Researcher: The target is the bacterial small ribosomal subunit protein uS15: MSLDTAEKQKLIENHQVHPTDTGSAEVQVAMLSKRISKLSDHLQGNIHDFASRQGLLKMIGKRKRLLSYLKDKNVQKYQELVKKIGIRG

The starting design is a 90-residue minibinder: DEDEEFRRELLQLMSPVLSDMDRLSAAERRKGLRPIVSILKLVGGSVEEIRRVKRYVESGDISDAERAAYVSLLDRLLEAAEREAAAANQ

Here is the predicted structure of the unmutated complex.
Amino acid sequence: MSLDTAEKQKLIENHQVHPTDTGSAEVQVAMLSKRISKLSDHLQGNIHDFASRQGLLKMIGKRKRLLSYLKDKNVQKYQELVKKIGIRG
Amino acid sequence: DEDEEFRRELLQLMSPVLSDMDRLSAAERRKGLRPIVSILKLVGGSVEEIRRVKRYVESGDISDAERAAYVSLLDRLLEAAEREAAAANQ
Repeated sequence: MSLDTAEKQKLIENHQVHPTDTGSAEVQVAMLSKRISKLSDHLQGNIHDFASRQGLLKMIGKRKRLLSYLKDKNVQKYQELVKKIGIRG
Repeated sequence: DEDEEFRRELLQLMSPVLSDMDRLSAAERRKGLRPIVSILKLVGGSVEEIRRVKRYVESGDISDAERAAYVSLLDRLLEAAEREAAAANQ
């Protein structure tokens, strides 16, 4: 499940550090969080879509790893990102 | 904390499939076991949850090799969960 162009642009603008830094950990976490939310909603109505459920698990795992990386590199940016996108832990 | 929120998120992903497992066909159970075991590997589970998944693996229509691999992993997870539960009761 992909994000539409407007959603991608908004996420990039909200998390952009440099014009060429669109693949940064912060942007990737924001994009993953949106994809996770959309796929989670899909799965509430499609409980037995096990292939998509496995894909969701992989995205959640990747986001966890990126967040851990960001926390290790810059705890202040990590804290700002968690507040901004609403991840609780 | 952050790890507890991550764990809760993944257990919520597992819970509907596990709750519905008795109603699934053998082929559906085999497919549904994969994300369940993956989640338990990442974040663990309660003793009860792991034992329940183990029962589905032991009685499941899966290959002997798959069964052995899942049982080996689940036994390690179960031992860890039992130690954690015992510690929490102190």

How does it sit on the target?

Modeller: Every structure and outcome here is a computer prediction, with nothing measured. The binder's first helix lays F6, L10 and L13 along the target's L56, L57, I60 and K64, and P16 and V17 against its I47, F50 and R53. Binder residues E2, D3 and E9 form salt bridges with the target's K71, K64 and R63, respectively. The binder's D20 and L24 meet target H48, while its second helix covers target F50, R53, Q54 and L57.

Researcher: Binder E28, in the second helix, only grazes target F50. What does E28M do?

Modeller: Predicted affinity falls sharply, and the variant has no reliable pose. So marginal a contact doesn't explain so large a loss.

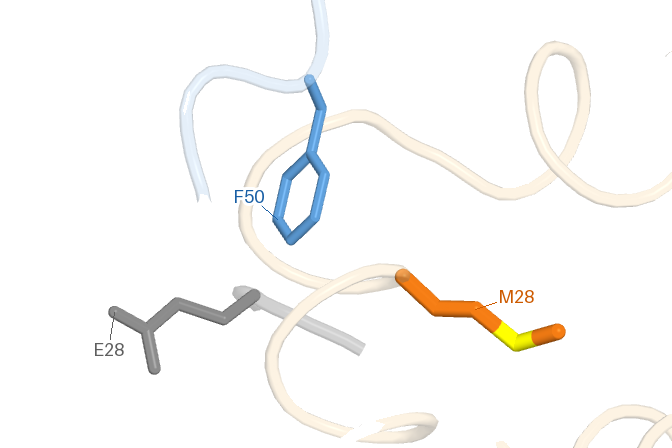
E28M overlaid on the earlier pose near target F50, with the old side chain gray, the new one orange and the target's residues blue. The close-ups each come from a single predicted structure, whose polar contacts are dashed; the text counts only contacts that most of the models share.

Researcher: F6, in the first helix, rests against the target's I60 and K64. What about F6D?

Modeller: That is computed to be strongly unfavorable, with no dependable placement. A short, charged aspartate probably cannot replace a ring covering isoleucine and the hydrocarbon stem of lysine.

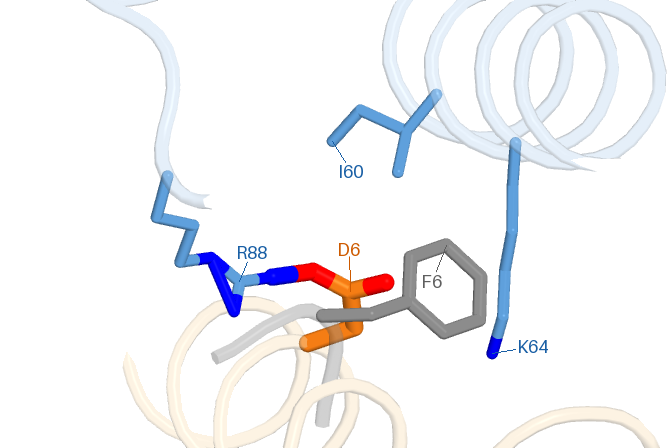
F6D with target residues I60, K64 and R88.

Researcher: Further along that helix, V17 touches target F50 and R53. How does V17A fare?

Modeller: Predicted affinity falls. The new contacts are uncertain, but alanine may be too small to fill the space beside the target's ring.

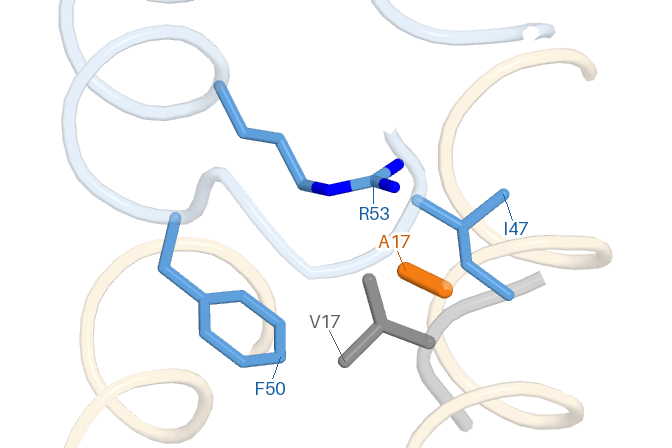
V17A with target residues I47, F50 and R53.

Researcher: And D3G, where the aspartate pairs with target K64?

Modeller: It is computed to be very unfavorable, and no clear pose emerges. Glycine cannot make the salt bridge and may also loosen the start of the helix.

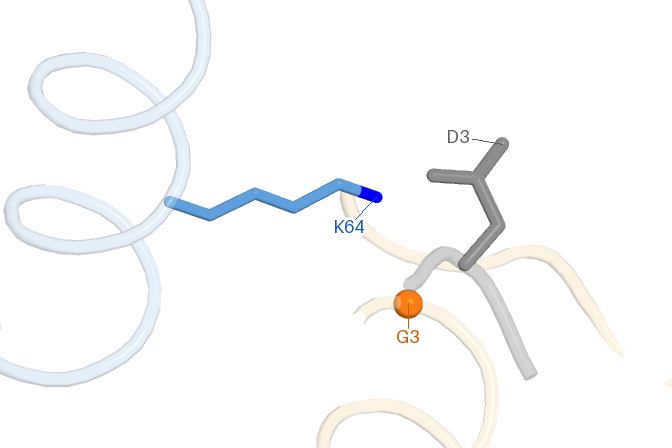
D3G beside target K64.

Researcher: E5L and L10V come together in the first helix. E5 lies against target R88, and L10 against target L57 and I60. What happens?

Modeller: Predicted affinity falls, leaving the pose uncertain. Leucine removes a negative charge near arginine, while valine has less reach than leucine and suits helices less well. Either mutation could be responsible.

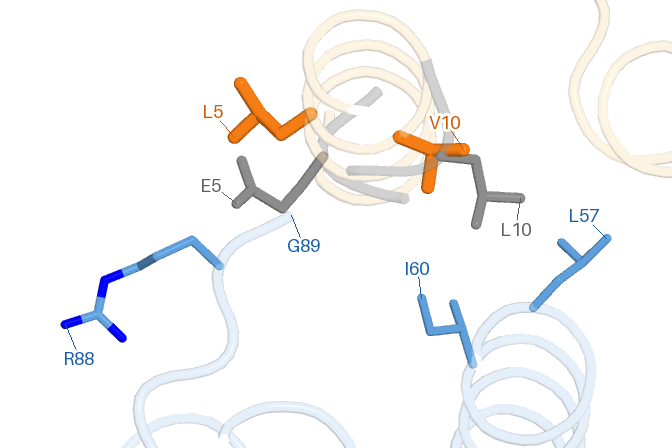
E5L and L10V overlaid on the earlier pose, with target L57, I60, R88 and G89.

Researcher: What about L10P alone, at that same contact with target L57 and I60?

Modeller: There is a steep fall in predicted affinity, and the binder cannot be placed reliably. Proline this far into a helix breaks backbone hydrogen bonding, so it probably distorts the helix as well as shortening the side chain.

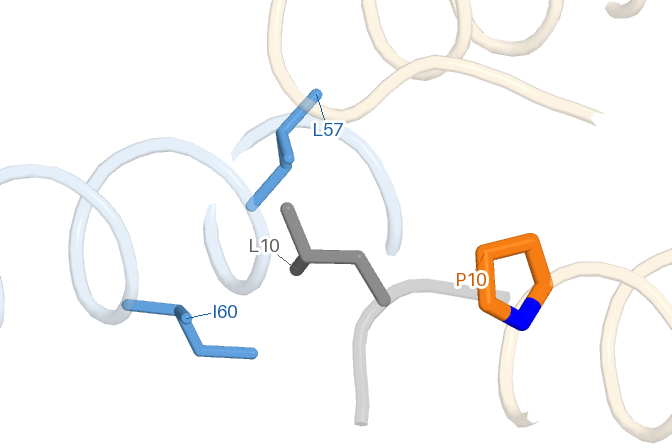
L10P overlaid on the earlier pose, with target L57 and I60.

Researcher: E2 opens the first helix, pairing with target K71 and hydrogen bonding to target Y78. How does E2W compare?

Modeller: Predicted affinity is essentially unchanged. Tryptophan gives up both polar contacts and leans on target V82, so the new packing may roughly offset the loss. The mutation isn't kept.

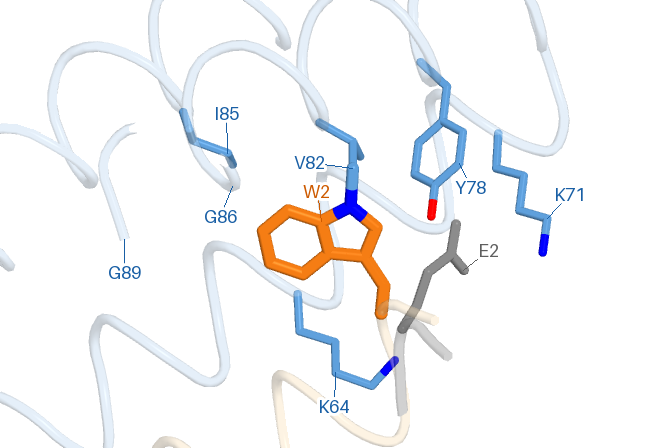
E2W with target residues including K71, Y78 and V82.

Researcher: In the second helix, K31 lies on target F50 and S38 hydrogen bonds to target Q54. What do K31A and S38E do together?

Modeller: The pair is computed to be about neutral and isn't carried forward. A31 still touches target F50, E38 rests on target L57 in place of the hydrogen bond, and binder P16 loses target I47. Neither original side chain seems essential, though opposing effects could cancel.

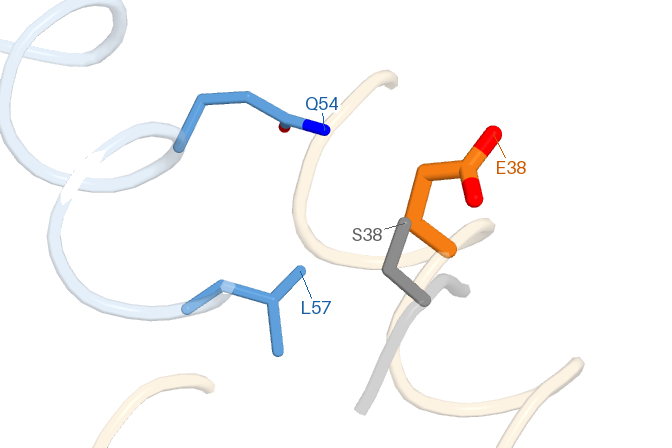
S38E with target Q54 and L57.

Researcher: Back at E28, with its glancing contact on target F50, what does E28L give?

Modeller: A large fall in predicted affinity, without a trustworthy pose. Both nonpolar replacements fare badly, suggesting that the glutamate's charge or polarity matters in a way this contact doesn't reveal.

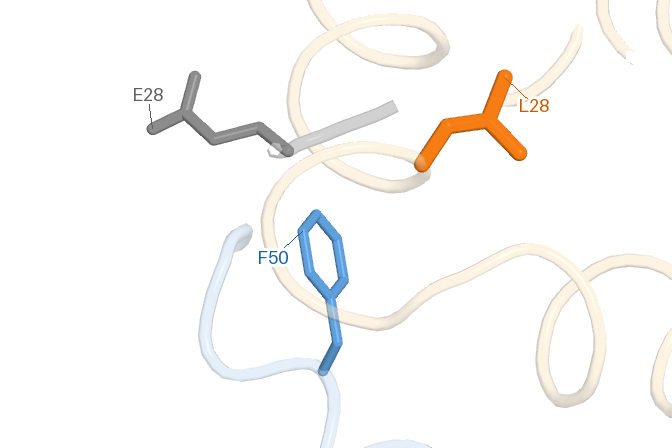
E28L overlaid on the earlier pose near target F50.

Researcher: What about E2P, replacing the glutamate that engages target K71 and Y78?

Modeller: Predicted affinity rises, and this variant becomes the running best. Proline nestles against target L67, K71 and Y78. Elsewhere, binder F6 gains target G61, while P16 and P35 lose target I47 and R53, respectively. Proline is well tolerated at the start of a helix, and its compact ring probably suits this partly nonpolar patch.

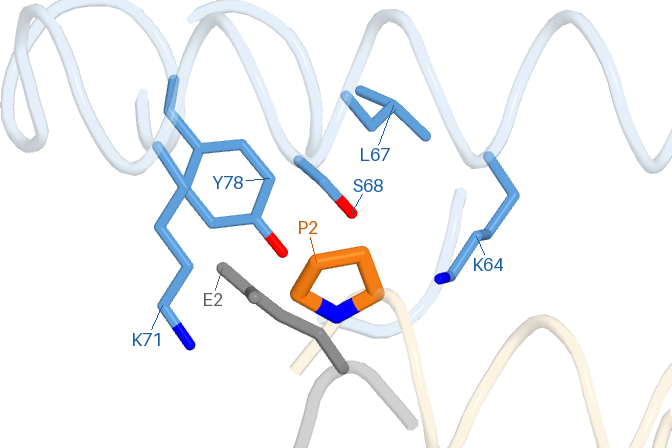
E2P with the old binder overlaid on the new pose, near target L67, K71 and Y78.

Researcher: With P2 in place, how does L24E do? That loop leucine sits against target H48.

Modeller: It is computed to be highly unfavorable, and the pose is unresolved. Histidine may need a nonpolar neighbour here, and shielding a glutamate from water would be costly.

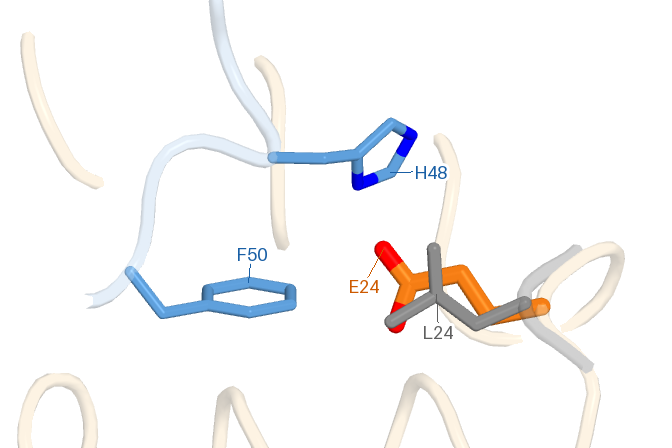
L24E with target H48 and F50.

Researcher: And V17H, at the valine beside target F50 and R53?

Modeller: Predicted affinity falls a long way, with no convincing placement. Histidine is larger and more polar than valine. Taken with the alanine variant, this suggests a snug site for a modest nonpolar side chain.

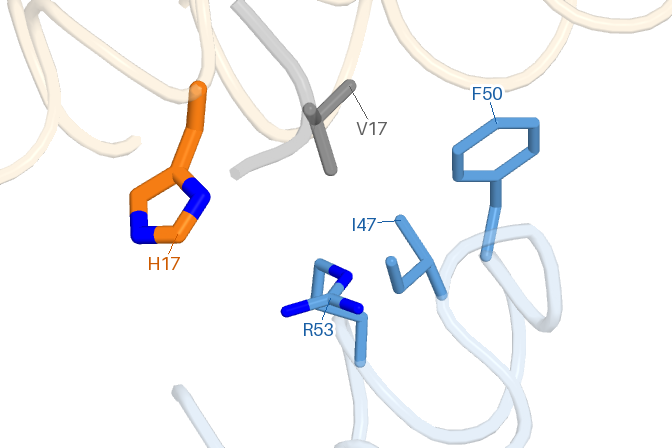
V17H overlaid on the earlier pose, with target I47, F50 and R53.

Researcher: In the running best, E5 touches target I87 and R88, while P35 in the second helix just brushes target F50 and Q54. What comes of E5Q with P35Y?

Modeller: Predicted affinity rises greatly, and both mutations join P2 in the running best. Q5 stays against target R88. Y35 spreads over target F50, R53 and L57 and hydrogen bonds to R53. Binder E28 now touches and hydrogen bonds to target H48, while binder L13 loses its contacts with target R53 and L57, including a backbone hydrogen bond to R53. The tyrosine plausibly fills an underused space, and removing proline may steady the helix, but this variant doesn't separate the two mutations.

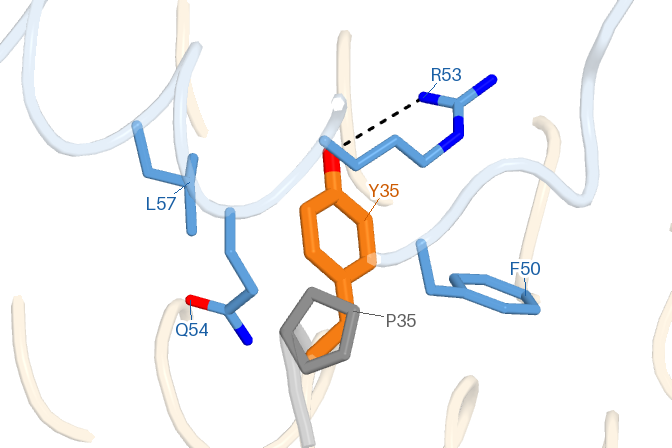
P35Y with target F50, R53, Q54 and L57.

Researcher: E9 in the first helix pairs with target R63, and Y35 has those contacts with target F50, R53 and L57. What about E9D with Y35A?

Modeller: Together they are computed to be strongly unfavorable, and no reliable pose remains. Aspartate may be too short for the salt bridge, and alanine lacks both ring and hydroxyl. The loss can't be assigned to either alone.

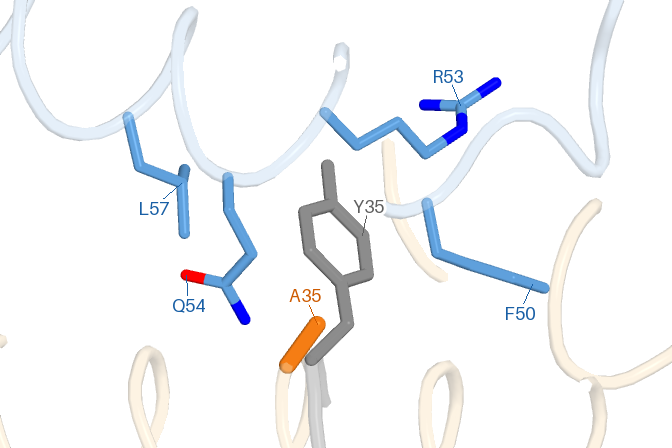
Y35A overlaid on the earlier pose, with target F50, R53, Q54 and L57.

Researcher: P2 now sits against target L67, S68, K71 and Y78. How does P2D compare?

Modeller: Predicted affinity falls. Aspartate makes a salt bridge to target K71 and a hydrogen bond to target Y78, as glutamate does. However, binder D1 loses its own bridge to K71, and F6 and L10 lose target G61 and L57, respectively. Proline's packing seems to seat this helix better than either acid's polar contacts.

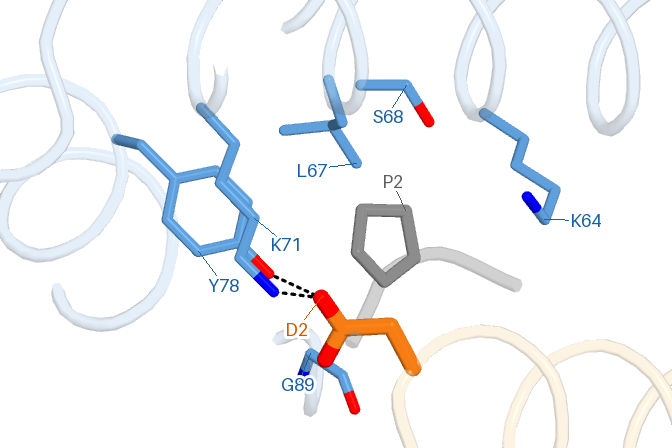
P2D with target residues including L67, S68, K71 and Y78.

Researcher: F6 covers target I60, G61 and K64 in the running best. What does F6Y do?

Modeller: The mutation is computed to be favorable and is carried forward. Tyrosine touches the same residues, preserving the aromatic packing that aspartate cannot supply. Its hydroxyl may suit a partly exposed edge, but the contacts don't explain the gain.

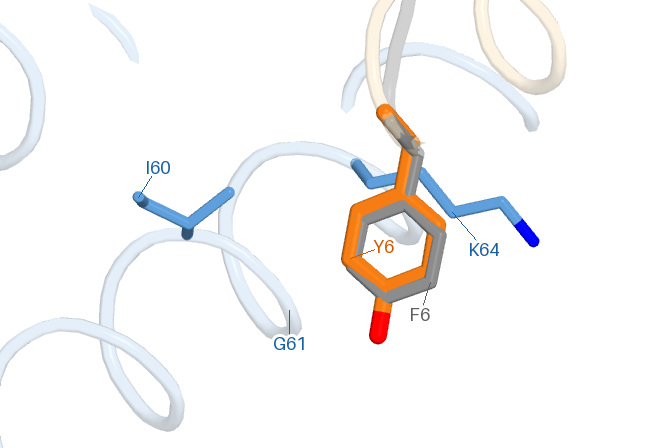
F6Y with target I60, G61 and K64.

Researcher: And Y35R, where tyrosine lies across target F50, R53 and L57 and hydrogen bonds to R53?

Modeller: Predicted affinity falls heavily, and the binder's position is uncertain. Arginine removes the ring and would put a positive charge beside target R53, so poorer packing and repulsion are both plausible. This single mutation shows that position 35 matters to the prediction in its own right.

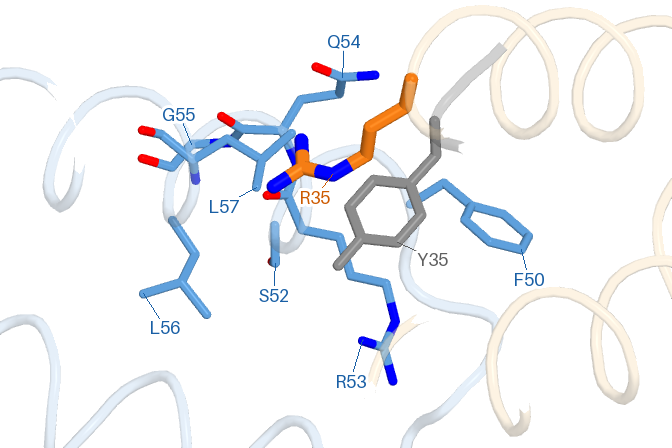
Y35R overlaid on the earlier pose, with target residues including F50, R53, Q54 and L57.

Researcher: Which design is best overall?

Modeller: The one carrying E2P, E5Q, F6Y and P35Y, with a confidently modelled interface and predicted affinity far above the start: DPDEQYRRELLQLMSPVLSDMDRLSAAERRKGLRYIVSILKLVGGSVEEIRRVKRYVESGDISDAERAAYVSLLDRLLEAAEREAAAANQ

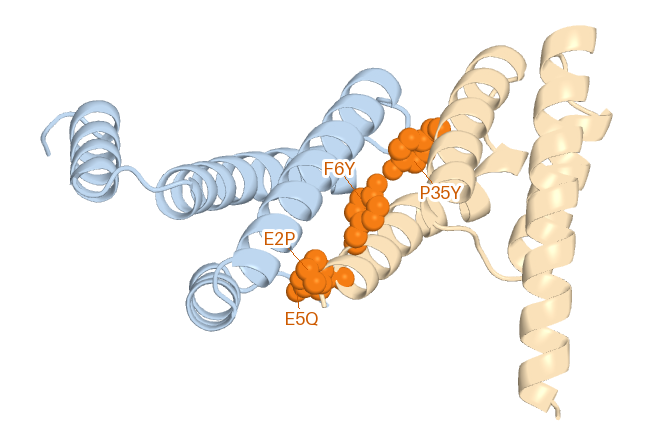
The whole final complex, with the target pale blue, the binder pale orange and side chains that differ from the start as orange spheres.

Researcher: What does this target want from a binder?

Modeller: The predictions favor nonpolar and aromatic cover along the target's helix from F50 to K64. On the binder, that means tyrosine at 6 over target I60, G61 and K64, tyrosine at 35 across target F50, R53 and L57, and a valine-sized side chain at 17. Binder L10, L13 and I39 complete that surface, and proline at 2 fits against target L67, K71 and Y78.

Around this core, they favor acids facing the target's positive charges: binder D1, D3 and E9 opposite K71, K64 and R63. Binder Q5 and R8 hydrogen bond to the backbone of target R88 and G89, though no variant isolates their contributions.

They disfavor proline inside the first helix at 10, glycine at 3, acids at the packing positions 6 and 24, alanine or histidine at 17, and arginine at 35. They also favor keeping binder E28 over a nonpolar replacement, however slight its contact looks.